Client: An exposed loop proline sits in the middle of this site on Prp, the ribosomal processing cysteine protease from Oscillospiraceae. The binder is an antibody Fv.

Target: MIKARFCRQNGQVVQFRCSGHAGYADRGQDIVCAAVTSAVQMTANALTECAHLPAVVTATEGEIAIEYTGGGKTAQILFDSLHLQLTLLMQDHPKHIQVTDTEV

Starting design: VH: EVQLVESGGGLVQPGGSLRLSCAASGFTLSNSVIHWVRQAPGKGLEWVAVVMPSEDYTNYADSVKGRFTISADTSKNTAYLQMNSLRAEDTAVYYCSRFKSHSYAGIGYWGQGTLVTVSS VL: DIQMTQSPSSLSASVGDRVTITCRASQDIFNLLAWYQQKPGKAPKLLIYSATTLDSGVPSRFSGSRSGTDFTLTISSLQPEDFATYYCQQAGNDSSGYTFGQGTKVEIK

Modelled complex:
């Protein structure tokens, strides 16, 4: 199961983390993994290469994180887009992806 | 070659005003994150303000909020710091600076600094 | 507000020594920390950004690490040109600004 976590400060997304697969992949898990990877990569590239925001993208132990705490509206639009995409994916594949939100 | 050149520093009385300029060359200001950072004589670095021209966004340290205004004129590739109601504790070298390339946090480019002295 | 507590405030070391400087953030700042070197009369120079990434042209004897809210700058073998003041800076919360540590003056014996 893929776990996607959105962390917020004062209603603003400041960290996204995405991890997990079971190490066994059926066709449903492979399709969901590919869709998540594409959406996360598009979001990371949009933040850093297109919007030129100083977001930090890291990969550790099968986890990818995107961190941004700066001002402006563009990062939140991109994070909201990712959140919507993954939420819709979770509705279609509830056994393969979980999306959670945390206020810090 | 990326360059940031500050100007407009000088001697001013308490309560006075001063406008600092930061002329940028070798890069487009509109796609950059520009900071002002100051250093009082013999003291450490203090962040003052940020402007993100493409985001129409500014923010300030609490110590200067309401007195200082950061801005950018992208047609002149120049950032500004308007300093009003100056106090003795505003005496410092003021650096204009830019975040290192678009993918990273950290200030990779610094001007030479301009001295502001607030004294009777 | 995010406070950055940097230690020590000063140190003296010999050429070839391993030097360690620490910064502690008062709250989680993720990897959003940079280290700078400043020599007298000069603007600061970026050494490390994103907590662990060495800036281009910075010697490999410099390294950065993170453990939770504790960040470390290490100089593995101190050189004469490393006499300077070192600062950390956080970007963990824009509303708290982009605050610096107090600085660490490194003196060569």
């Amino acid at each position: 199961m893929i776990k996607a976590r959105f962390c917020r400060q004062n209603g603003q997304v400041v960290q996204f983390r995405c991890s997990g697969h079971a190490g066994y992949a059926d066709r449903g898990q492979d399709i969901v993994c590919a869709a998540v990877t594409s959406a996360v990569q598009m979001t990371a590239n949009a933040l850093t290469e297109c919007a030129h925001l100083p977001a930090v993208v890291t990969a550790t132990e099968g986890e990818i994180a995107i961190e941004y705490t700066g001002g402006g509206k563009t990062a939140q639009i991109l994070f909201d887009s990712l959140h919507l995409q993954l939420t819709l994916l979770m509705q279609d594949h509830p056994k393969h992806i979980q999306v959670t939100d945390t206020e810090v | 070659e990326v360059q940031l050149v500050e100007s407009g520093g000088g001697l001013v009385q308490p309560g006075g005003s001063l406008r600092l300029s930061c002329a940028a060359s070798g890069f487009t200001l509109s796609n950059s994150v520009i900071h002002w950072v100051r250093q009082a004589p013999g003291k450490g670095l203090e962040w003052v303000a940020v402007v993100m021209p493409s985001e129409d966004y500014t923010n300030y340290a609490d110590s200067v909020k309401g007195r200082f205004t950061i801005s950018a004129d992208t047609s002149k590739n120049t950032a500004y710091l308007q300093m009003n109601s100056l106090r003795a504790e505003d005496t410092a070298v003021y650096y204009c600076s830019r975040f290192k390339s678009h993918s990273y946090a950290g200030i990779g480019y610094w001007g030479q600094g301009t001295l502001v002295t607030v004294s009777s | 507000d995010i406070q950055m507590t940097q230690s020590p405030s000063s140190l003296s070391a010999s050429v070839g020594d391993r030097v360690t400087i620490t910064c502690r953030a008062s709250q989680d700042i993720f990897n959003l920390l940079a280290w700078y070197q400043q020599k007298p009369g000069k603007a600061p120079k970026l050494l490390i950004y994103s907590a662990t990434t060495l800036d281009s042209g910075v010697p490999s004897r410099f390294s950065g690490s993170r453990s939770g809210t504790d960040f470390t700058l290490t100089i593995s073998s101190l050189q004469p040109e490393d006499f300077a003041t070192y600062y950390c800076q956080q970007a963990g919360n824009d509303s708290s600004g982009y605050t610096f540590g107090q600085g660490t003056k490194v003196e060569i014996k």

Consultant: The structures are modeled, so read every binding effect as a prediction rather than a measurement. HC and LC mark the binder's heavy and light chains, each numbered sequentially; unprefixed residues are the target's. That proline, P54, rests against HC V33 and HC F99. HC E55 hydrogen-bonds to K73 and T74, while the light chain covers V56, E67 and T69. Each mutant is compared with the parent, the best design so far.

Client: Does LC L32->H leave the target bound more firmly?

Consultant: No, far less firmly, by prediction. This CDR-L1 leucine lies against V56 and T69, and with histidine no reliable complex emerges. A polar ring may suit those methyl-bearing side chains poorly.

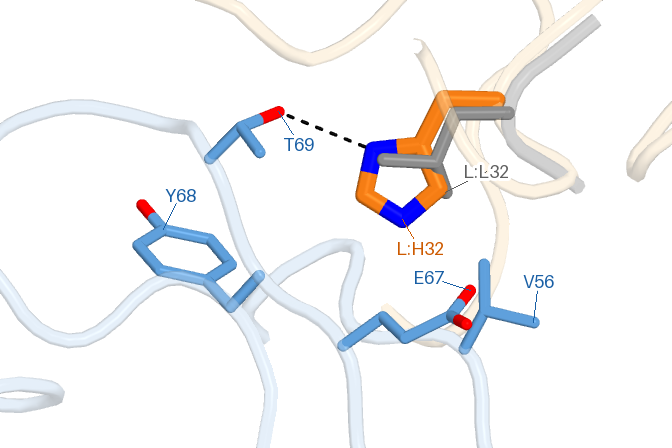
LC L32->H beside target V56, E67 and T69, with the old side chain gray, the new one orange and target residues blue. Each close-up shows one of several predicted models, with close polar atoms joined by dashes; the text goes by what most predictions agree on, which may be fewer bonds.

Client: Say we engineer in HC Y57->M and LC Y98->F. Gain, loss, or no real change?

Consultant: A large predicted loss. HC Y57 in CDR-H2 covers G71 and G72, and LC Y98 in CDR-L3 grazes G70. The mutant has no convincing pose, and either the lost ring or the lost hydroxyl could be responsible.

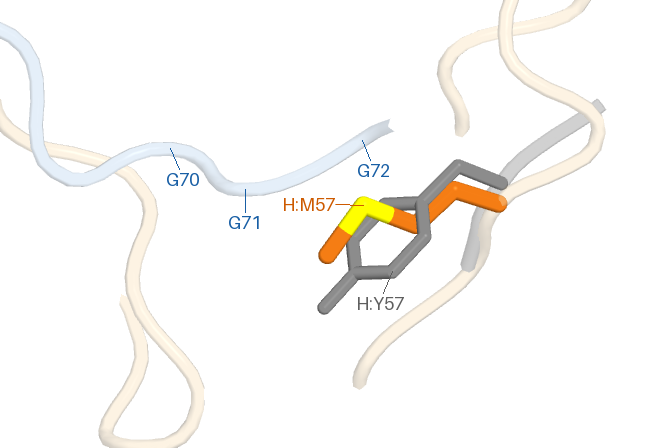
HC Y57->M beside target G70, G71 and G72.

Client: Suppose HC V33->I, HC Y104->F and LC F30->H are introduced. What happens to binding?

Consultant: It is expected to weaken sharply. In the parent, HC V33 meets P54, HC Y104 brushes it, and LC F30 lies across V14, Q15 and E67. The mutant's placement is uncertain, and no single replacement can be blamed.

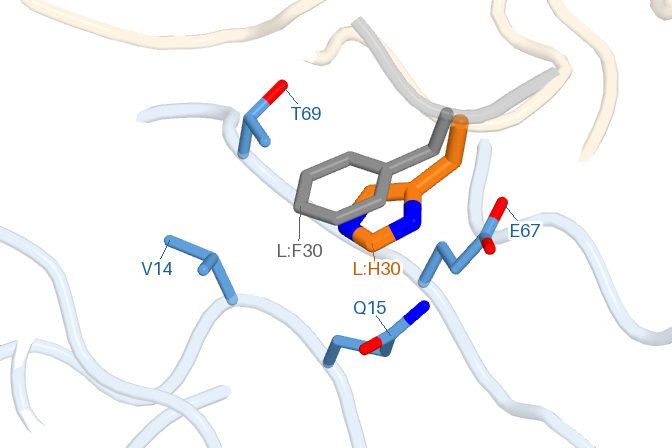
LC F30->H, laid onto the parent's pose, near target V14, Q15 and E67.

Client: Rate LC G92->A as positive, negative or null for affinity.

Consultant: Strongly negative, the predictions say. This CDR-L3 glycine only skims Q9 and T69, yet adding a methyl leaves no dependable pose. The contacts don't explain it.

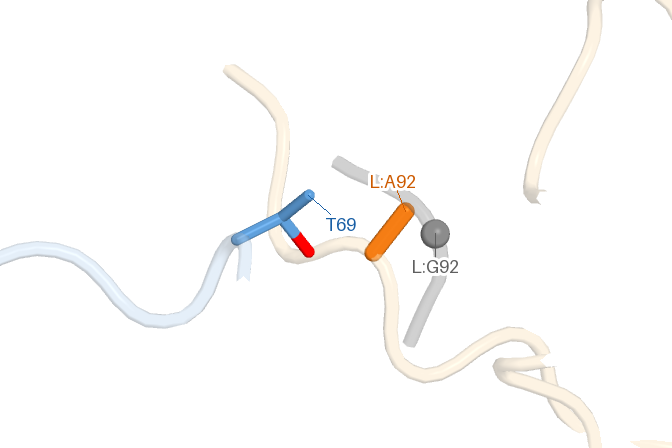
LC G92->A beside target T69.

Client: Can you tell me whether HC Y57->K damages the interface?

Consultant: Yes, predicted binding suffers badly, with no settled complex. Having no side chains, G71 and G72 expose their backbone, which probably suits a flat ring better than a flexible, charged lysine.

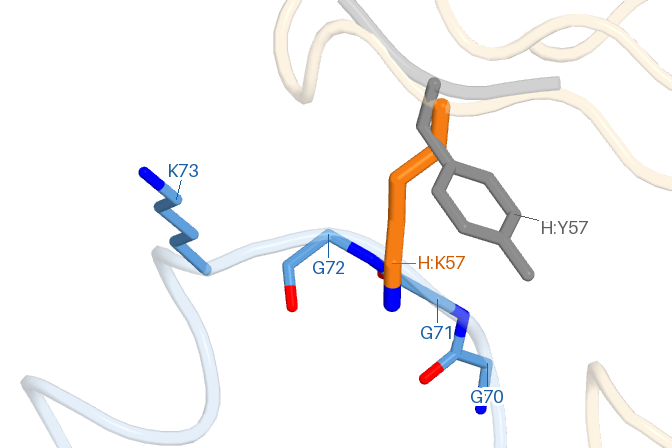
HC Y57->K, laid onto the parent's pose, near target G70 through K73.

Client: I'm curious whether LC L32->I with LC S50->V holds the target more firmly.

Consultant: Yes, more firmly, as modeled. LC I32 rests on E67, where leucine meets V56 and T69. LC V50 in CDR-L2 keeps serine's contact with V56, plausibly as a better hydrophobic match, and HC M52 picks up G71. The pair shares the credit, and this mutant becomes the parent.

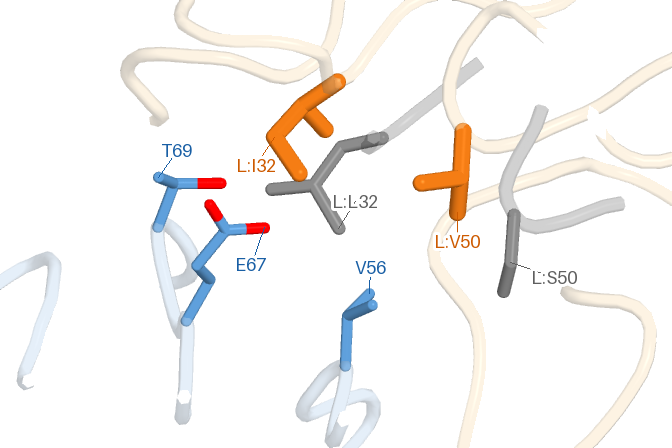
LC L32->I and LC S50->V beside target V56, E67 and T69.

Client: Say we add HC S103->R and revert LC I32->L. Gain or loss?

Consultant: A large computed loss. HC S103 in CDR-H3 lightly borders T48, E49 and the stretch around P54, while LC I32 leans on E67. Without a trustworthy pose, the arginine's bulk and the reversion are both possible causes.

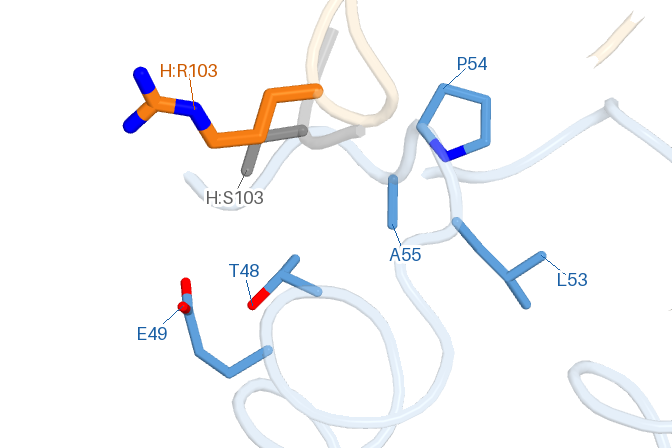
HC S103->R near target T48, E49 and P54.

Client: What happens with HC H102->L, HC S103->R and LC D94->E?

Consultant: Binding is predicted to weaken greatly. In the parent, HC H102 sits against H52, and LC D94 makes a backbone-to-backbone hydrogen bond with T69 while touching G70 and G71. The mutant finds no clear seat, so the cause stays open.

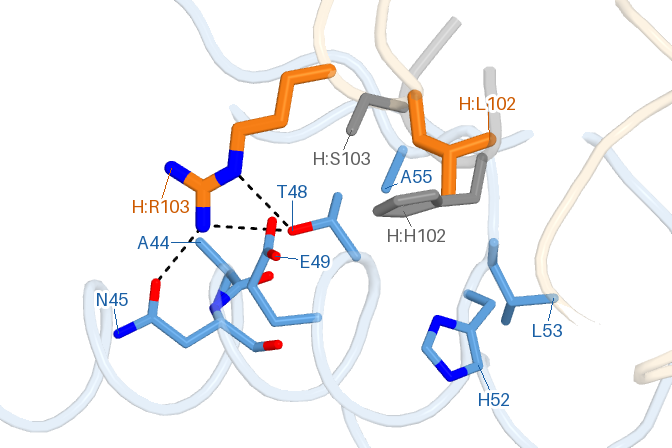
HC S103->R and HC H102->L near target T48, E49 and H52.

Client: How would you rate HC F99->Y for affinity?

Consultant: Positive, by prediction. The CDR-H3 ring stays on P54, a classic aromatic-proline pairing. Elsewhere LC I32 gains V56, and the LC G92 backbone hydrogen-bonds to T69 and G70 as LC A91 loses its bond to T69. The added hydroxyl may act by shifting how the Fv sits. This is the new parent.

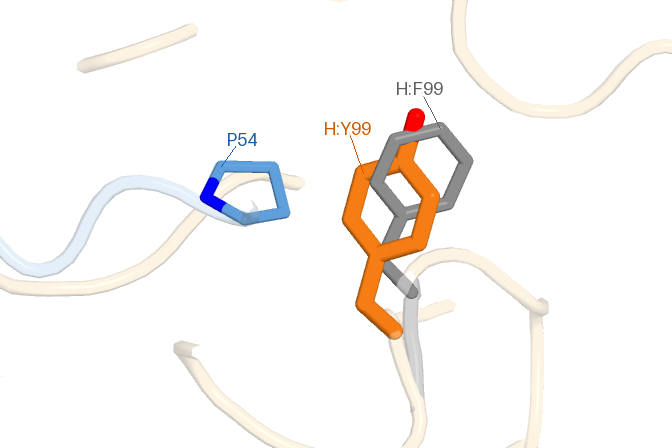
HC F99->Y beside target P54.

Client: Do HC S103->R and LC D55->E damage the interface?

Consultant: Yes, modeled binding suffers. The arginine touches T48, as serine does in this parent, so it brings a charge without gaining a partner. LC position 55 has no lasting target contact either way. The contacts don't settle which replacement hurts.

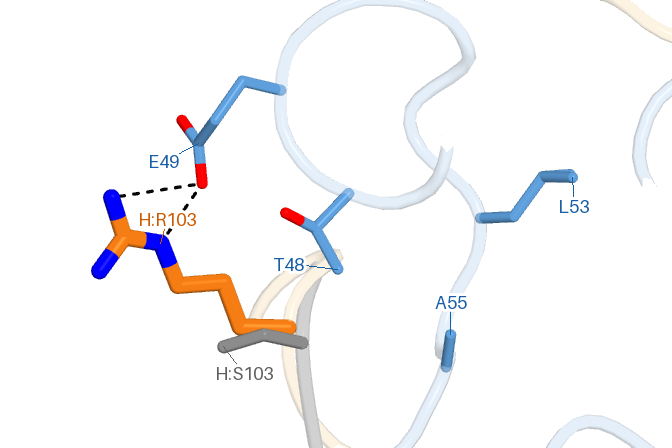
HC S103->R beside target T48 and E49.

Client: Is the target held more firmly with HC H102->K, HC S103->R and LC G92->R?

Consultant: Yes, more firmly, the predictions indicate. HC K102 keeps H52, adds T48 and pairs its backbone with that of A55. HC R103 now forms a salt bridge with E49, hydrogen-bonds to N45 and T48, and lies along T48 and V57. LC R92 trades glycine's backbone bonds for a hydrogen bond to Q9.

HC M52 also gains P54 and G70, LC I32 gives up V56 for E67, and LC N93 loses its packing and its own backbone's bond with T69. HC R103 may need these companions to reach E49, though no contribution is isolated. All three pass into the parent.

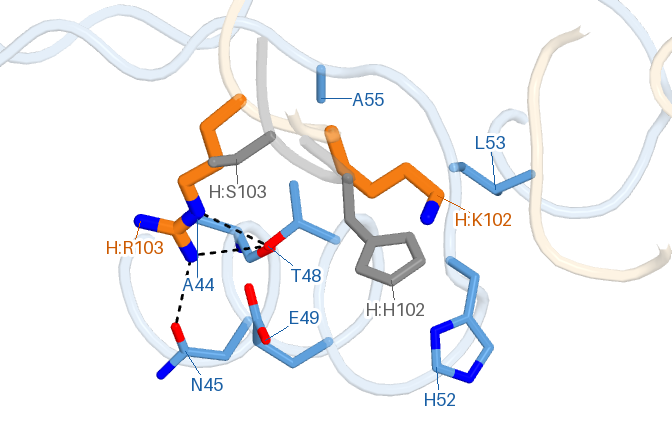
HC S103->R and HC H102->K near target N45, T48, E49, H52 and A55.

Client: Say we engineer in LC Y98->L. Gain, loss, or neither?

Consultant: A large predicted loss, with no credible pose. In this parent the tyrosine hydrogen-bonds to the T69 backbone. Leucine has neither the reach nor the hydroxyl, which probably explains it.

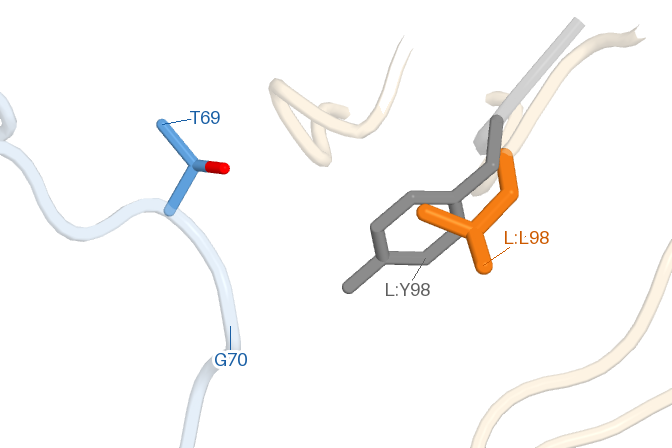
LC Y98->L beside target T69 and G70.

Client: Suppose HC Y99->F and LC R92->H go in. What happens?

Consultant: Binding is expected to drop steeply, and the complex becomes ill-defined. The ring on P54 loses its hydroxyl, and the shorter histidine may not reach Q9. Either could matter.

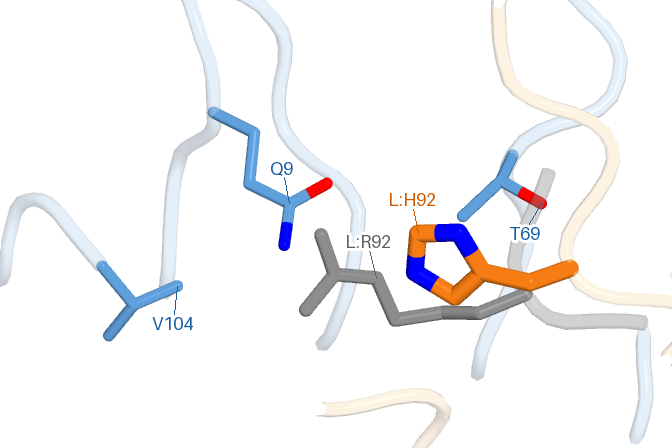
LC R92->H near target Q9, T69 and V104.

Client: Is HC Y57->E positive, negative or null?

Consultant: Strongly negative, as computed. The tyrosine rests on G71, and glutamate yields no reliable placement. Since both charges fare badly here, losing the ring seems the likelier cause.

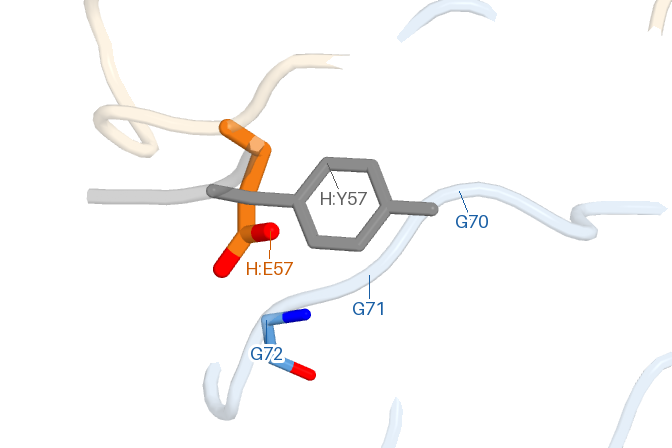
HC Y57->E beside target G70, G71 and G72.

Client: Would HC E55->Y damage the interface?

Consultant: Yes, predicted binding suffers severely. This CDR-H2 glutamate nestles against L53 and G72 and hydrogen-bonds to the K73 and T74 backbone and the T74 side chain. A carboxylate suits the exposed amides at a helix's start. Bulky, neutral tyrosine presumably cannot substitute, and its pose is unresolved.

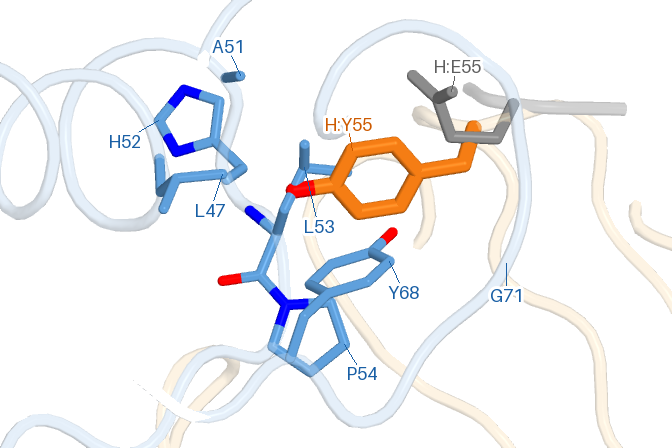
HC E55->Y, laid onto the parent's pose, near target L53, P54, Y68 and G71.

Client: Do LC N31->K and LC R92->T leave the target bound more firmly?

Consultant: No, much less firmly, as modeled. LC K31 touches and hydrogen-bonds to T58, which asparagine only grazes, and LC I32 regains V56. But LC T92 loses Q9 and merely brushes Y68 and T69, while LC N93 loses its bond to the T69 backbone. The CDR-L3 losses may outweigh the gains, though the lysine could also be at fault.

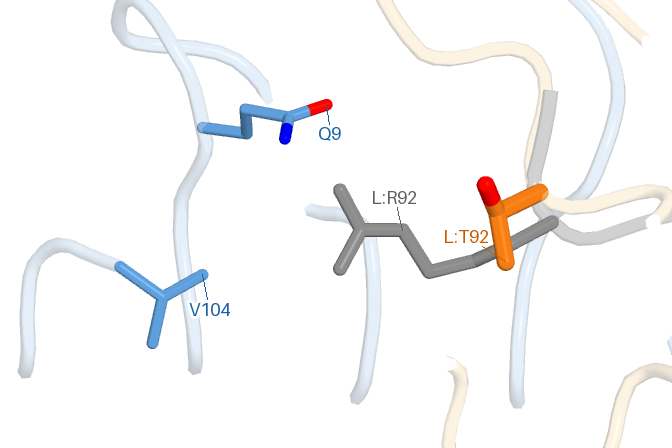
LC R92->T near target Q9 and V104.

Client: Which design comes out best overall?

Consultant: The one carrying HC F99->Y, HC H102->K, HC S103->R, LC L32->I, LC S50->V and LC G92->R. It is predicted to bind far better than the start, with moderate confidence in its interface.

Its sequence: VH: EVQLVESGGGLVQPGGSLRLSCAASGFTLSNSVIHWVRQAPGKGLEWVAVVMPSEDYTNYADSVKGRFTISADTSKNTAYLQMNSLRAEDTAVYYCSRYKSKRYAGIGYWGQGTLVTVSS VL: DIQMTQSPSSLSASVGDRVTITCRASQDIFNILAWYQQKPGKAPKLLIYVATTLDSGVPSRFSGSRSGTDFTLTISSLQPEDFATYYCQQARNDSSGYTFGQGTKVEIK

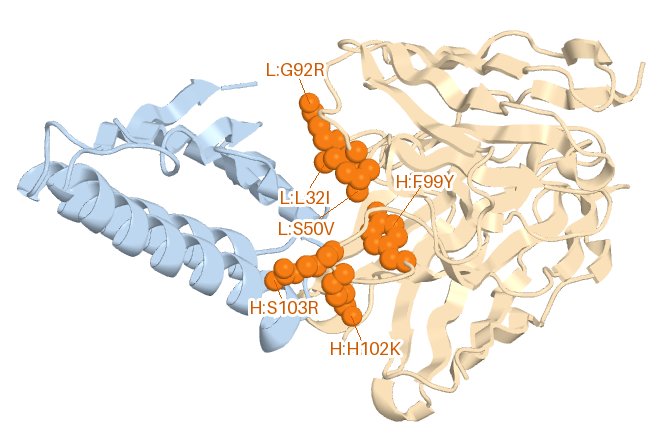
The whole final complex, with the target pale blue, the binder pale orange and side chains that differ from the start as orange spheres.

Client: So what does this target want from a binder?

Consultant: The predictions favor tyrosine at HC 99 on P54, flanked by hydrophobic HC V33 and HC M52. They favor a carboxylate at HC 55 for K73 and T74, a ring at HC 57 over G71, and tyrosine at LC 98 for the T69 backbone.

Other preferences come as sets: branched hydrophobic LC I32 and LC V50 against E67, T69 and V56, and long, basic HC K102, HC R103 and LC R92 reaching H52, E49 and Q9 respectively.

They disfavor histidine at LC 32, charge at HC 57, tyrosine at HC 55 and leucine at LC 98. Avoid assuming that HC R103 helps alone, since its only predicted gain comes alongside HC K102 and LC R92.